User: A tryptophan sits at one end of a mostly helical patch on 2-C-methyl-D-erythritol 2,4-cyclodiphosphate synthase from Cereibacter sphaeroides. What does a 90-residue minibinder need to cover that site?

Target: MDIRTGNGFDVHAFGPGDHVWLCGVRVPHHRGLIGHSDADVGMHALTDAIYGALAEGDIGVHFPPSDPQWKGAASRIFLEHAMGRIAARGYTLANCDVTLICERPKIGPVAPAMREALAEIMGIAADRISVKATTSEKLGFTGREEGIAAIATVALLQA

Starting binder: SHNHRNRKHMVIYLGDLVLIVDEDAAFAWHGGKEYRIDFEDMSEEDLDAFDKYLAILKAAKKGNLSREERDKVAKDFAEMHEQIYKKINQ

Computed backbone of the complex, before any changes:
């Protein structure tokens, strides 16, 4: 039985706005994240982890920033495409684990909703999805609230 | 034909095809090719063709098709989608 793992890491800086999108959930905040459409750092890290497990690069390989077709595309499009690549390669998603490194907004209260949003988007059971948060103890760019980072890991099993 | 434009988000995986349909656009990947088509750019004839092939995909997703049958349905959809894309961008 072939088993594959992948990991992803993504960062988006804070900029003007009144909310952030994190793992498919709109979270009120006095700032937004800078990026293309919704700048969902959690979904981006998760999507990159999937491509990584397949050895198919990352979001930029599949959705080049220079290609006008993808301008404004929602982050769920990237994740849905990556899930399609799993199936096309003859794998299933065993589980995934997303860690948001974030001082503010507080993630704990909304993590259950994030699991459910990802489950709907990915078409898998919520118990295969973990969403966690940690602060960086006010250290570094995340601790100074300059942006939000995400780390994701996935495991794929041969179907 | 005018009533098929009220689209909800939908994802179909079949063979090597990934199709994502949103309210405003369709995104198709097959055989290393990918095309986004905005529905507002499609003629009524193109919308009719798209919906015909979409119905075939939906039926195929529900059924227990052979690998060969799945590949053919996916390929036929992808070719139709590519033809529409090329027509719009000529």
């Amino acid at each position: 039985m072939d088993i594959r793992t992948g990991n992803g890491f993504d960062v988006h800086a804070f900029g003007p706005g009144d909310h952030v999108w994190l793992c498919g959930v709109r979270v009120p905040h006095h700032r937004g994240l800078i990026g293309h459409s919704d700048a969902d750092v959690g979904m981006h890290a998760l999507t990159d982890a999937i491509y990584g497990a397949l050895a198919e690069g990352d979001i930029g390989v599949h959705f080049p920033p220079s290609d006008p077709q993808w301008k404004g595309a929602a982050s769920r499009i990237f994740l849905e495409h990556a899930m399609g690549r799993i199936a096309a390669r003859g794998y299933t998603l065993a589980n995934c684990d997303v860690t948001l490194i974030c001082e503010r907004p507080k993630i704990g209260p909304v993590a259950p909703a994030m699991r459910e949003a990802l489950a709907e988007i990915m078409g898998i059971a919520a118990d295969r999805i973990s969403v966690k948060a940690t602060t960086s103890e006010k250290l570094g760019f995340t601790g100074r609230e300059e942006g939000i980072a995400a780390i994701a890991t996935v495991a794929l099993l041969q179907a | 034909s005018h009533n098929h434009r009220n689209r909800k988000h939908m994802v179909i995986y079949l063979g090597d095809l990934v199709l994502i349909v949103d309210e405003d656009a369709a995104f198709a990947w097959h055989g290393g090719k990918e095309y986004r088509i905005d529905f507002e750019d499609m003629s009524e004839e193109d919308l009719d063709a798209f919906d015909k092939y979409l119905a075939i995909l939906k039926a195929a997703k529900k059924g227990n098709l052979s690998r060969e049958e799945r590949d053919k349905v996916a390929k036929d959809f992808a070719e139709m989608h590519e033809q529409i894309y090329k027509k719009i961008n000529q």

Expert: Every structure here is computed, and every verdict on binding comes from a prediction of the interface, not a measurement. The binder lays four strands across the site. Its Phe27, Trp29 and Glu34 gather around target Trp70, while its Val11, Tyr13, Val18 and Ile20 line the target helix bearing Ile77, Glu80 and Gly84. Each step is compared with the current lead, meaning the best design so far.

User: Binder Arg36, on the fourth strand, lies against target Gln69 and hydrogen-bonds to it through both backbone and side chain. What does R36L do?

Expert: It ranks worse, and the binder has no reliably predicted placement. Leucine's side chain cannot donate hydrogen bonds, which may leave this edge of the sheet poorly anchored.

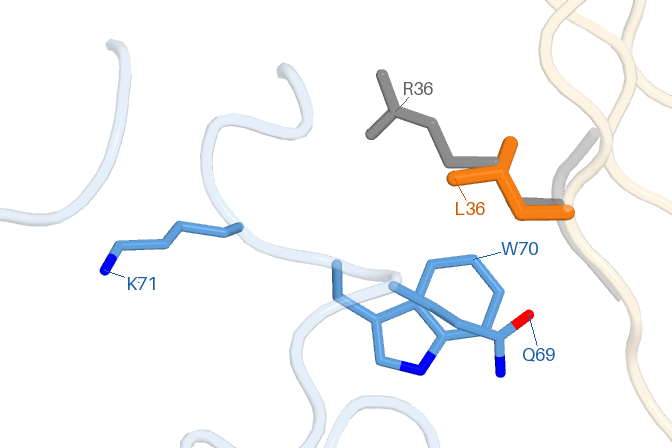
R36L is overlaid on the earlier pose near target Gln69, Trp70 and Lys71, with the old side chain gray, the new one orange and target residues blue. Throughout, dashed lines are the polar contacts of just the one model drawn; the discussion ignores those that don't recur across predictions.

User: And R36A, at the same contact with target Gln69?

Expert: It comes out behind in the prediction, again with an uncertain pose. Neither a bulky nor a small nonpolar side chain stands in for arginine, suggesting that its reach and polar tip matter. The binder keeps Arg36.

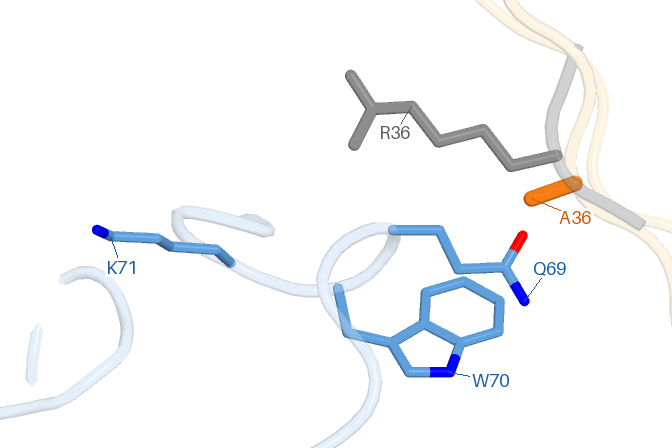
R36A is shown with target Gln69, Trp70 and Lys71.

User: Asp22, in a binder loop, only grazes target Ile77. How does D22M fare?

Expert: The calculation disfavors it and settles on no dependable pose, so the starting design remains the current lead. So faint a contact doesn't explain the result, though aspartate often stabilizes turns and may do so here.

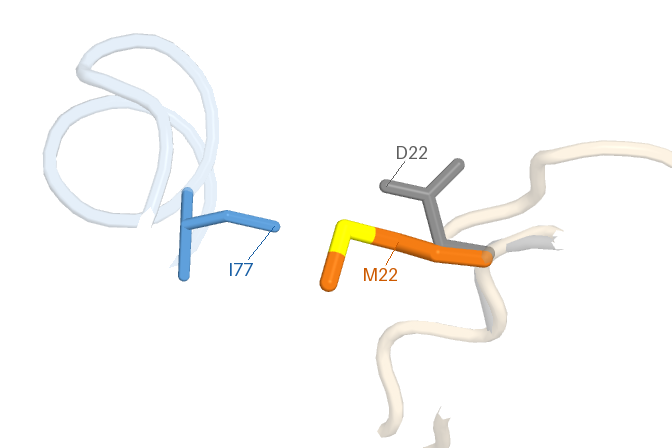
D22M is overlaid on the earlier pose beside target Ile77.

User: Binder Gly15, also in a loop, just brushes target Ala88. What about G15N?

Expert: It ranks far better and becomes the current lead. Asn15 still hardly reaches Ala88, and binder Asp16 loses its salt bridge to target Arg85, so the contacts don't account for the gain. Asparagine may suit the turn while leaving it less flexible than glycine does.

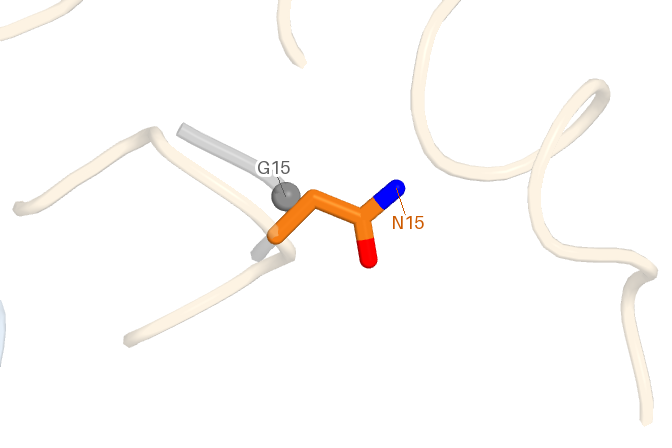
G15N is shown with no target residue near enough to draw.

User: On the first strand, binder Tyr13 hydrogen-bonds to the backbone of target Glu80 and rests against Glu80, Met83 and Gly84. What happens with Y13E?

Expert: It is predicted to be severely damaging, with no trustworthy pose, so Tyr13 stays. Glycine leaves an open patch on a helix that a ring can cover. Glutamate probably forfeits that fit while bringing a negative charge close to target Glu80.

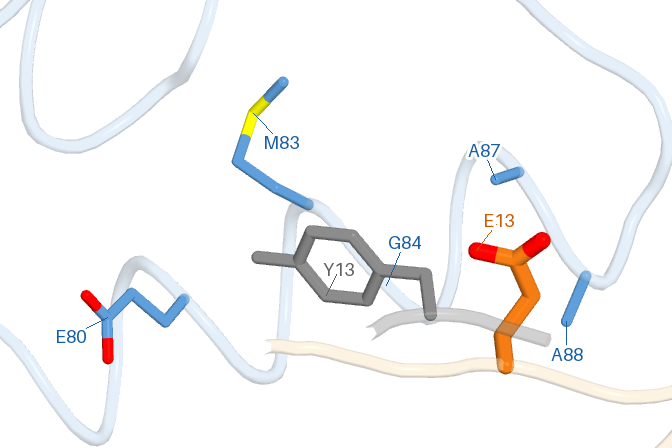
Y13E appears with target Glu80, Met83, Gly84, Ala87 and Ala88.

User: Binder Trp29, on the third strand, nestles against target Phe63, Trp70 and His81. How does W29Y compare?

Expert: It comes out far behind in the prediction and is dropped. The binder's position becomes uncertain. One possibility is that tyrosine pushes its hydroxyl into this aromatic cluster without finding a hydrogen-bond partner.

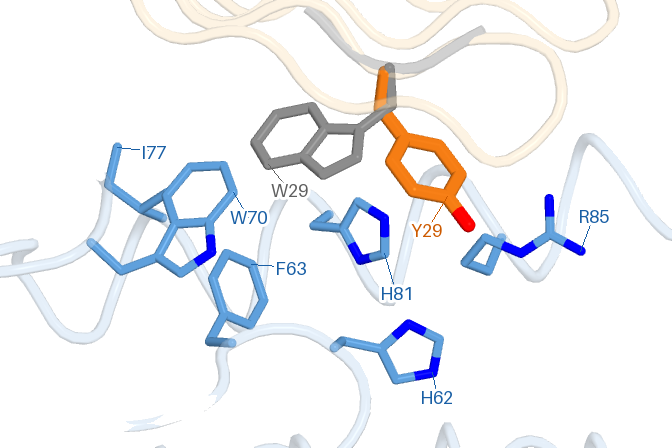
W29Y is overlaid on the earlier pose among target His62, Phe63, Trp70, Ile77, His81 and Arg85.

User: Tyr85, on the binder's second helix, has only a glancing contact with target Gln69. What does Y85S do?

Expert: The calculation strongly disfavors it, and tyrosine stays. Serine makes no lasting contact with the target, but losing so marginal a touch seems too little to explain the drop. The large ring may help hold the binder's own structure together.

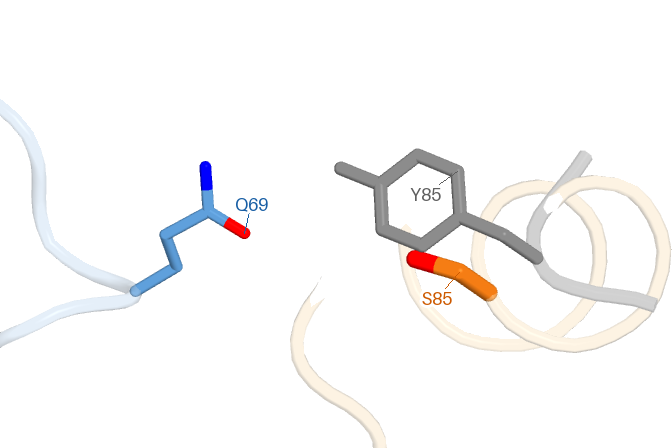
Y85S is shown beside target Gln69.

User: Binder Val18, on the second strand, sits against target Gly84. What about V18I?

Expert: This replacement is predicted to be highly advantageous, and it joins G15N in the current lead. Ile18 keeps the contact with Gly84 and also reaches target His81 and Arg85. Its extra carbon may improve the fit against the helix, though the added contacts need not be the cause.

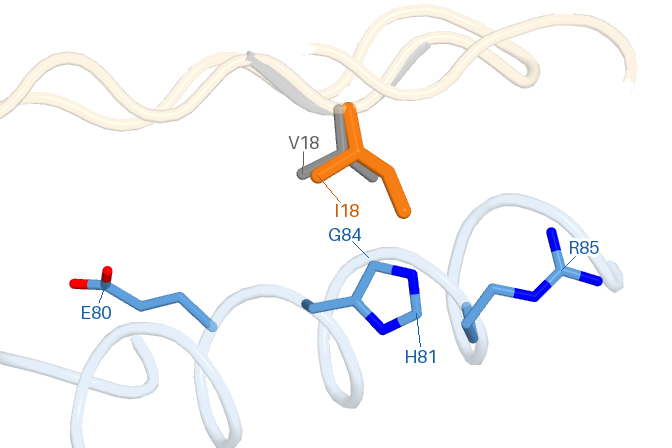
V18I appears with target Glu80, His81, Gly84 and Arg85.

User: Binder Glu34, on the fourth strand, leans on target Trp70. How does E34G fare?

Expert: It comes out ahead in the prediction and is carried forward. The backbone of Gly34 hydrogen-bonds to target Gln69, and binder Arg36 now lies against Trp70. Removing the side chain plausibly lets the strand settle closer and gives the arginine access to the ring.

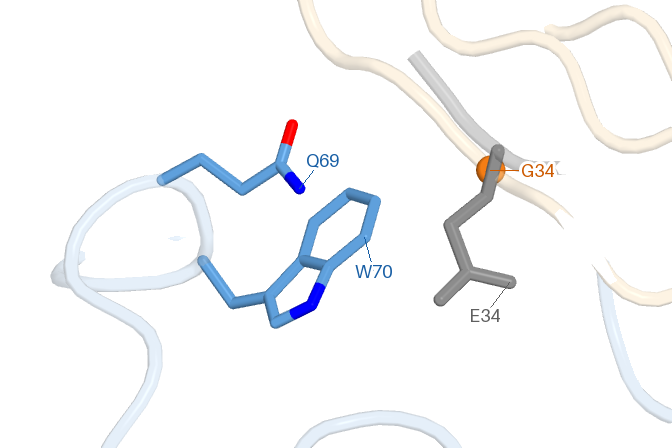
E34G is shown with target Gln69 and Trp70.

User: Ala49, on the binder's first helix, has no consistent contact with the target. What does A49L change?

Expert: It ranks about the same and isn't adopted. Leucine also stays off the target. The salt bridge from binder Asp16 to target Arg85 returns, with no evident benefit.

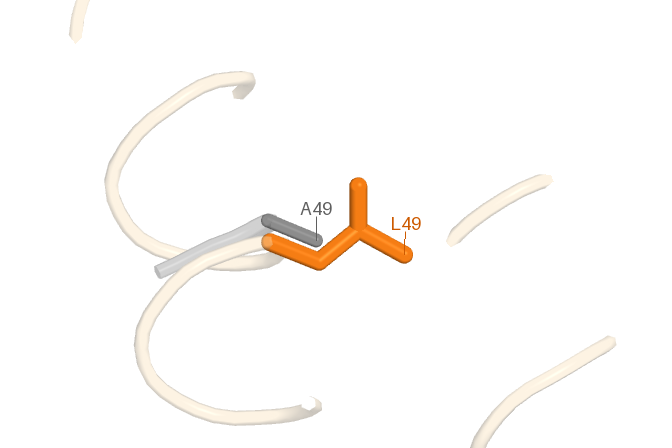
A49L is shown with no target residue in drawing range.

User: Binder Ile18 touches target His81, Gly84 and Arg85. What happens with its isomer, in I18L?

Expert: It ranks worse, so Ile18 stays. Leucine retains only His81. Binder Tyr13 loses its hydrogen bond to the target's Glu80 backbone and its contact with Met83, although binder Tyr85 gains packing against target Gln69. Leucine branches farther from the backbone, and that shape may disturb how the neighboring strand sits.

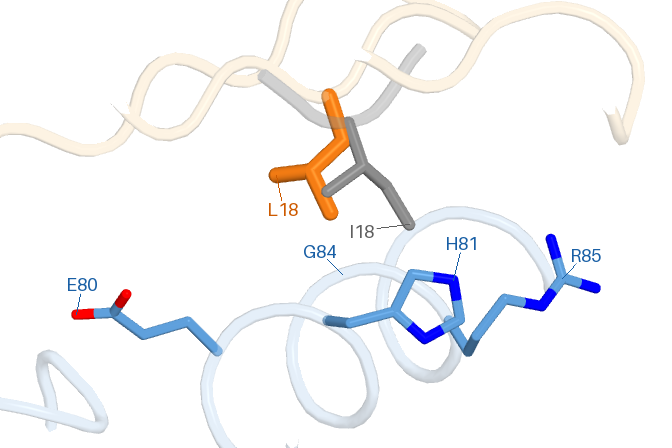
I18L appears with target Glu80, His81, Gly84 and Arg85.

User: Back at binder Trp29, among target Phe63, Trp70 and His81, how does W29F do?

Expert: It is predicted to be tolerated, with no gain, and the current lead keeps tryptophan. Phenylalanine meets the same target residues. Because it differs from tyrosine only by a hydroxyl, that group looks a likelier cause of the W29Y result than the smaller ring.

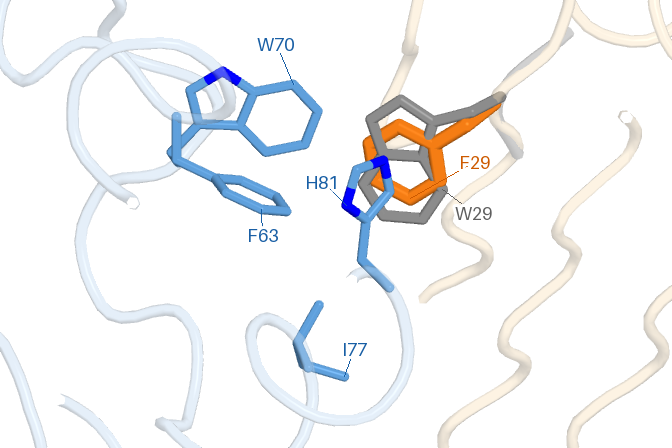
W29F is shown with target Phe63, Trp70, Ile77 and His81.

User: Binder Phe27, on the third strand, rests on target Trp70 and Ile77. What about F27Y?

Expert: It comes out level in the prediction and isn't kept. Tyrosine preserves those contacts, and binder Tyr85 settles against target Gln69. There seems to be room for a hydroxyl here, unlike at binder position 29.

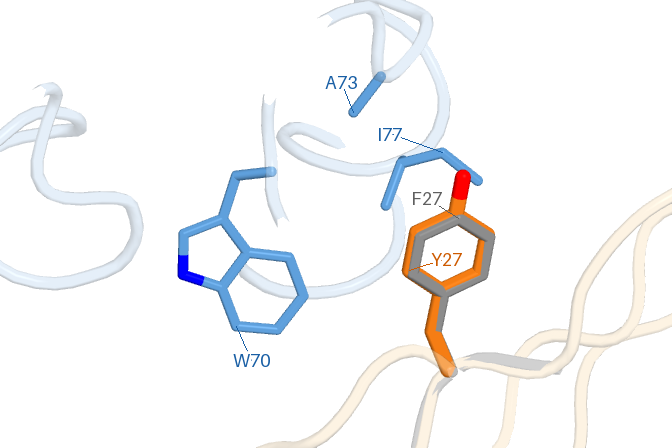
F27Y appears with target Trp70, Ala73 and Ile77.

User: What does I18T do, where the binder's isoleucine meets target His81, Gly84 and Arg85?

Expert: The ranking is about unchanged, and Ile18 remains. Threonine only skims target Glu80, His81 and Gly84, while binder Asp16 regains its salt bridge to target Arg85. Threonine shares isoleucine's branching next to the backbone, which may explain why both outrank leucine. Yet valine branches there too, so neither shape nor packing alone explains the whole series.

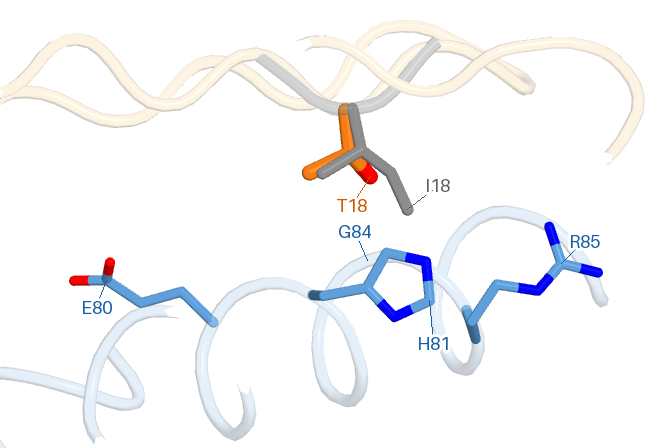
I18T is shown with target Glu80, His81, Gly84 and Arg85.

User: Binder Tyr85 scarcely reaches target Gln69 in the current lead. How does Y85F compare?

Expert: The calculation has no real preference, so tyrosine stays. Phenylalanine makes fuller contact with Gln69. Set beside Y85S, this suggests that the ring matters and its hydroxyl is dispensable.

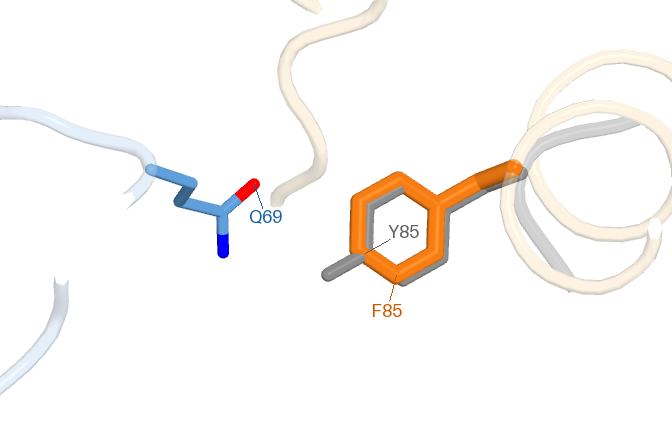
Y85F appears beside target Gln69.

User: Arg7, in a binder loop, makes no persistent target contact. What about R7Y?

Expert: It ranks alongside the current lead without displacing it. Tyrosine finds no stable partner on the target either. Binder Ile20 picks up target His81 and binder His9 stops packing against target Glu80, with no apparent net effect.

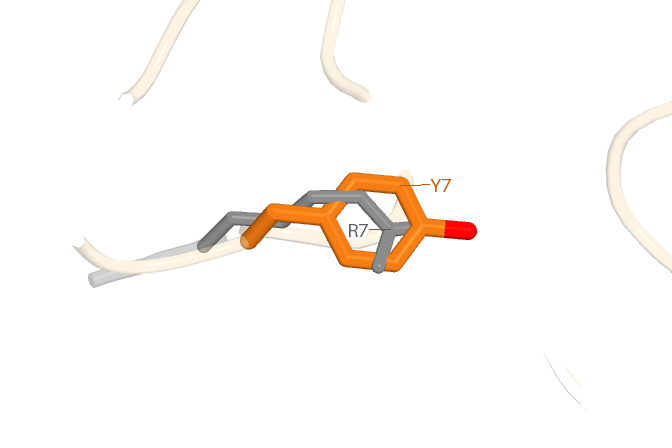
R7Y is shown with no target residue close enough to include.

User: Lys62, on the binder's first helix, also lacks a regular partner on the target. What does K62A do?

Expert: It is predicted to be neutral and isn't carried forward. Alanine likewise stays clear of the target, and it suits a helix, so probably little is disturbed.

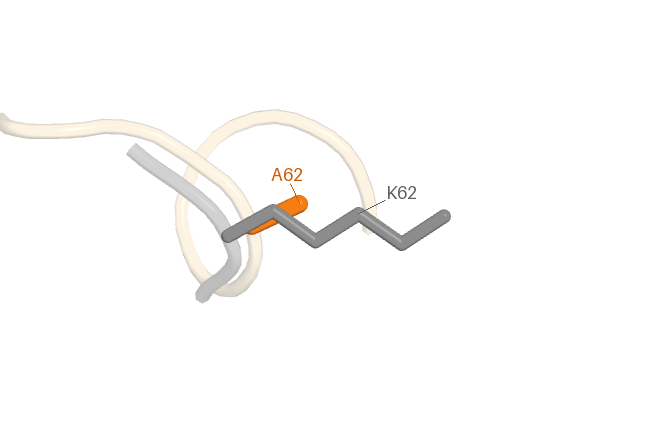
K62A appears with no target residue near enough to draw.

User: And F27M, where the binder's ring lies on target Trp70 and Ile77?

Expert: It ranks about the same, leaving Phe27 in place. Methionine covers the same target residues, although binder Arg36 loses a hydrogen bond to the backbone of target Lys71. Hydrophobic bulk appears sufficient here, with or without a ring.

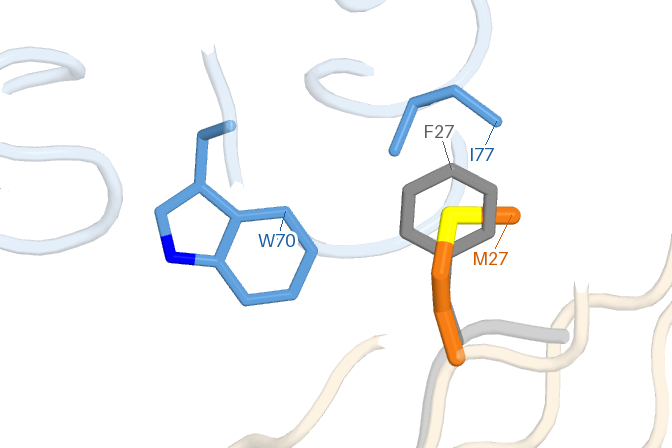
F27M is shown with target Trp70 and Ile77.

User: Which design ranks best overall?

Expert: The one carrying G15N/V18I/E34G, which ranks far better than the start and has a confidently predicted interface.

Its sequence is: SHNHRNRKHMVIYLNDLILIVDEDAAFAWHGGKGYRIDFEDMSEEDLDAFDKYLAILKAAKKGNLSREERDKVAKDFAEMHEQIYKKINQ

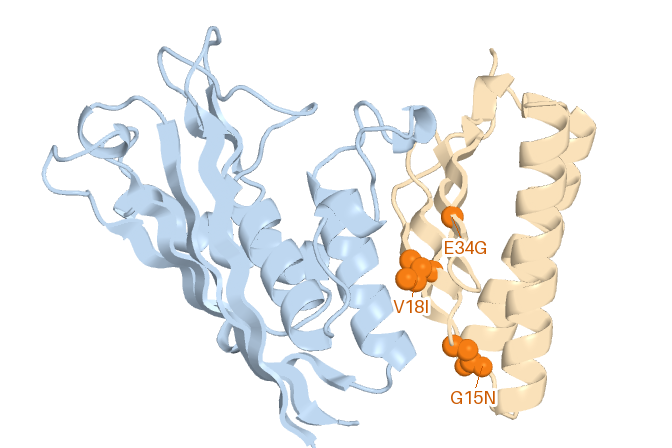
The whole final complex shows the target in pale blue and the binder in pale orange, with side chains that differ from the start as orange spheres.

User: What does this target want from a binder?

Expert: The predictions favor a sheet that presents hydrophobic side chains to target Trp70 and the adjacent helix, with hydrogen bonds around the rim. Binder position 29 suits tryptophan or phenylalanine against target Phe63, Trp70 and His81. Binder position 27 is more permissive, accepting phenylalanine, tyrosine or methionine.

Along the helix, the predictions favor binder Tyr13 covering target Met83 and Gly84 while bonding to the Glu80 backbone, and isoleucine at binder position 18, with threonine comparable. Binder His9 bonds to target Arg76 and Glu80, and binder Val11 and Ile20 add packing, though no replacement tests these positions.

Near target Gln69, they favor glycine at binder position 34 and arginine at 36. They also favor asparagine at binder position 15 and an aromatic ring at 85, possibly for the sake of the binder's own shape.

The binder choices they disfavor are glutamate at 13, leucine or valine at 18, methionine at 22, tyrosine at 29, leucine or alanine at 36, and serine at 85.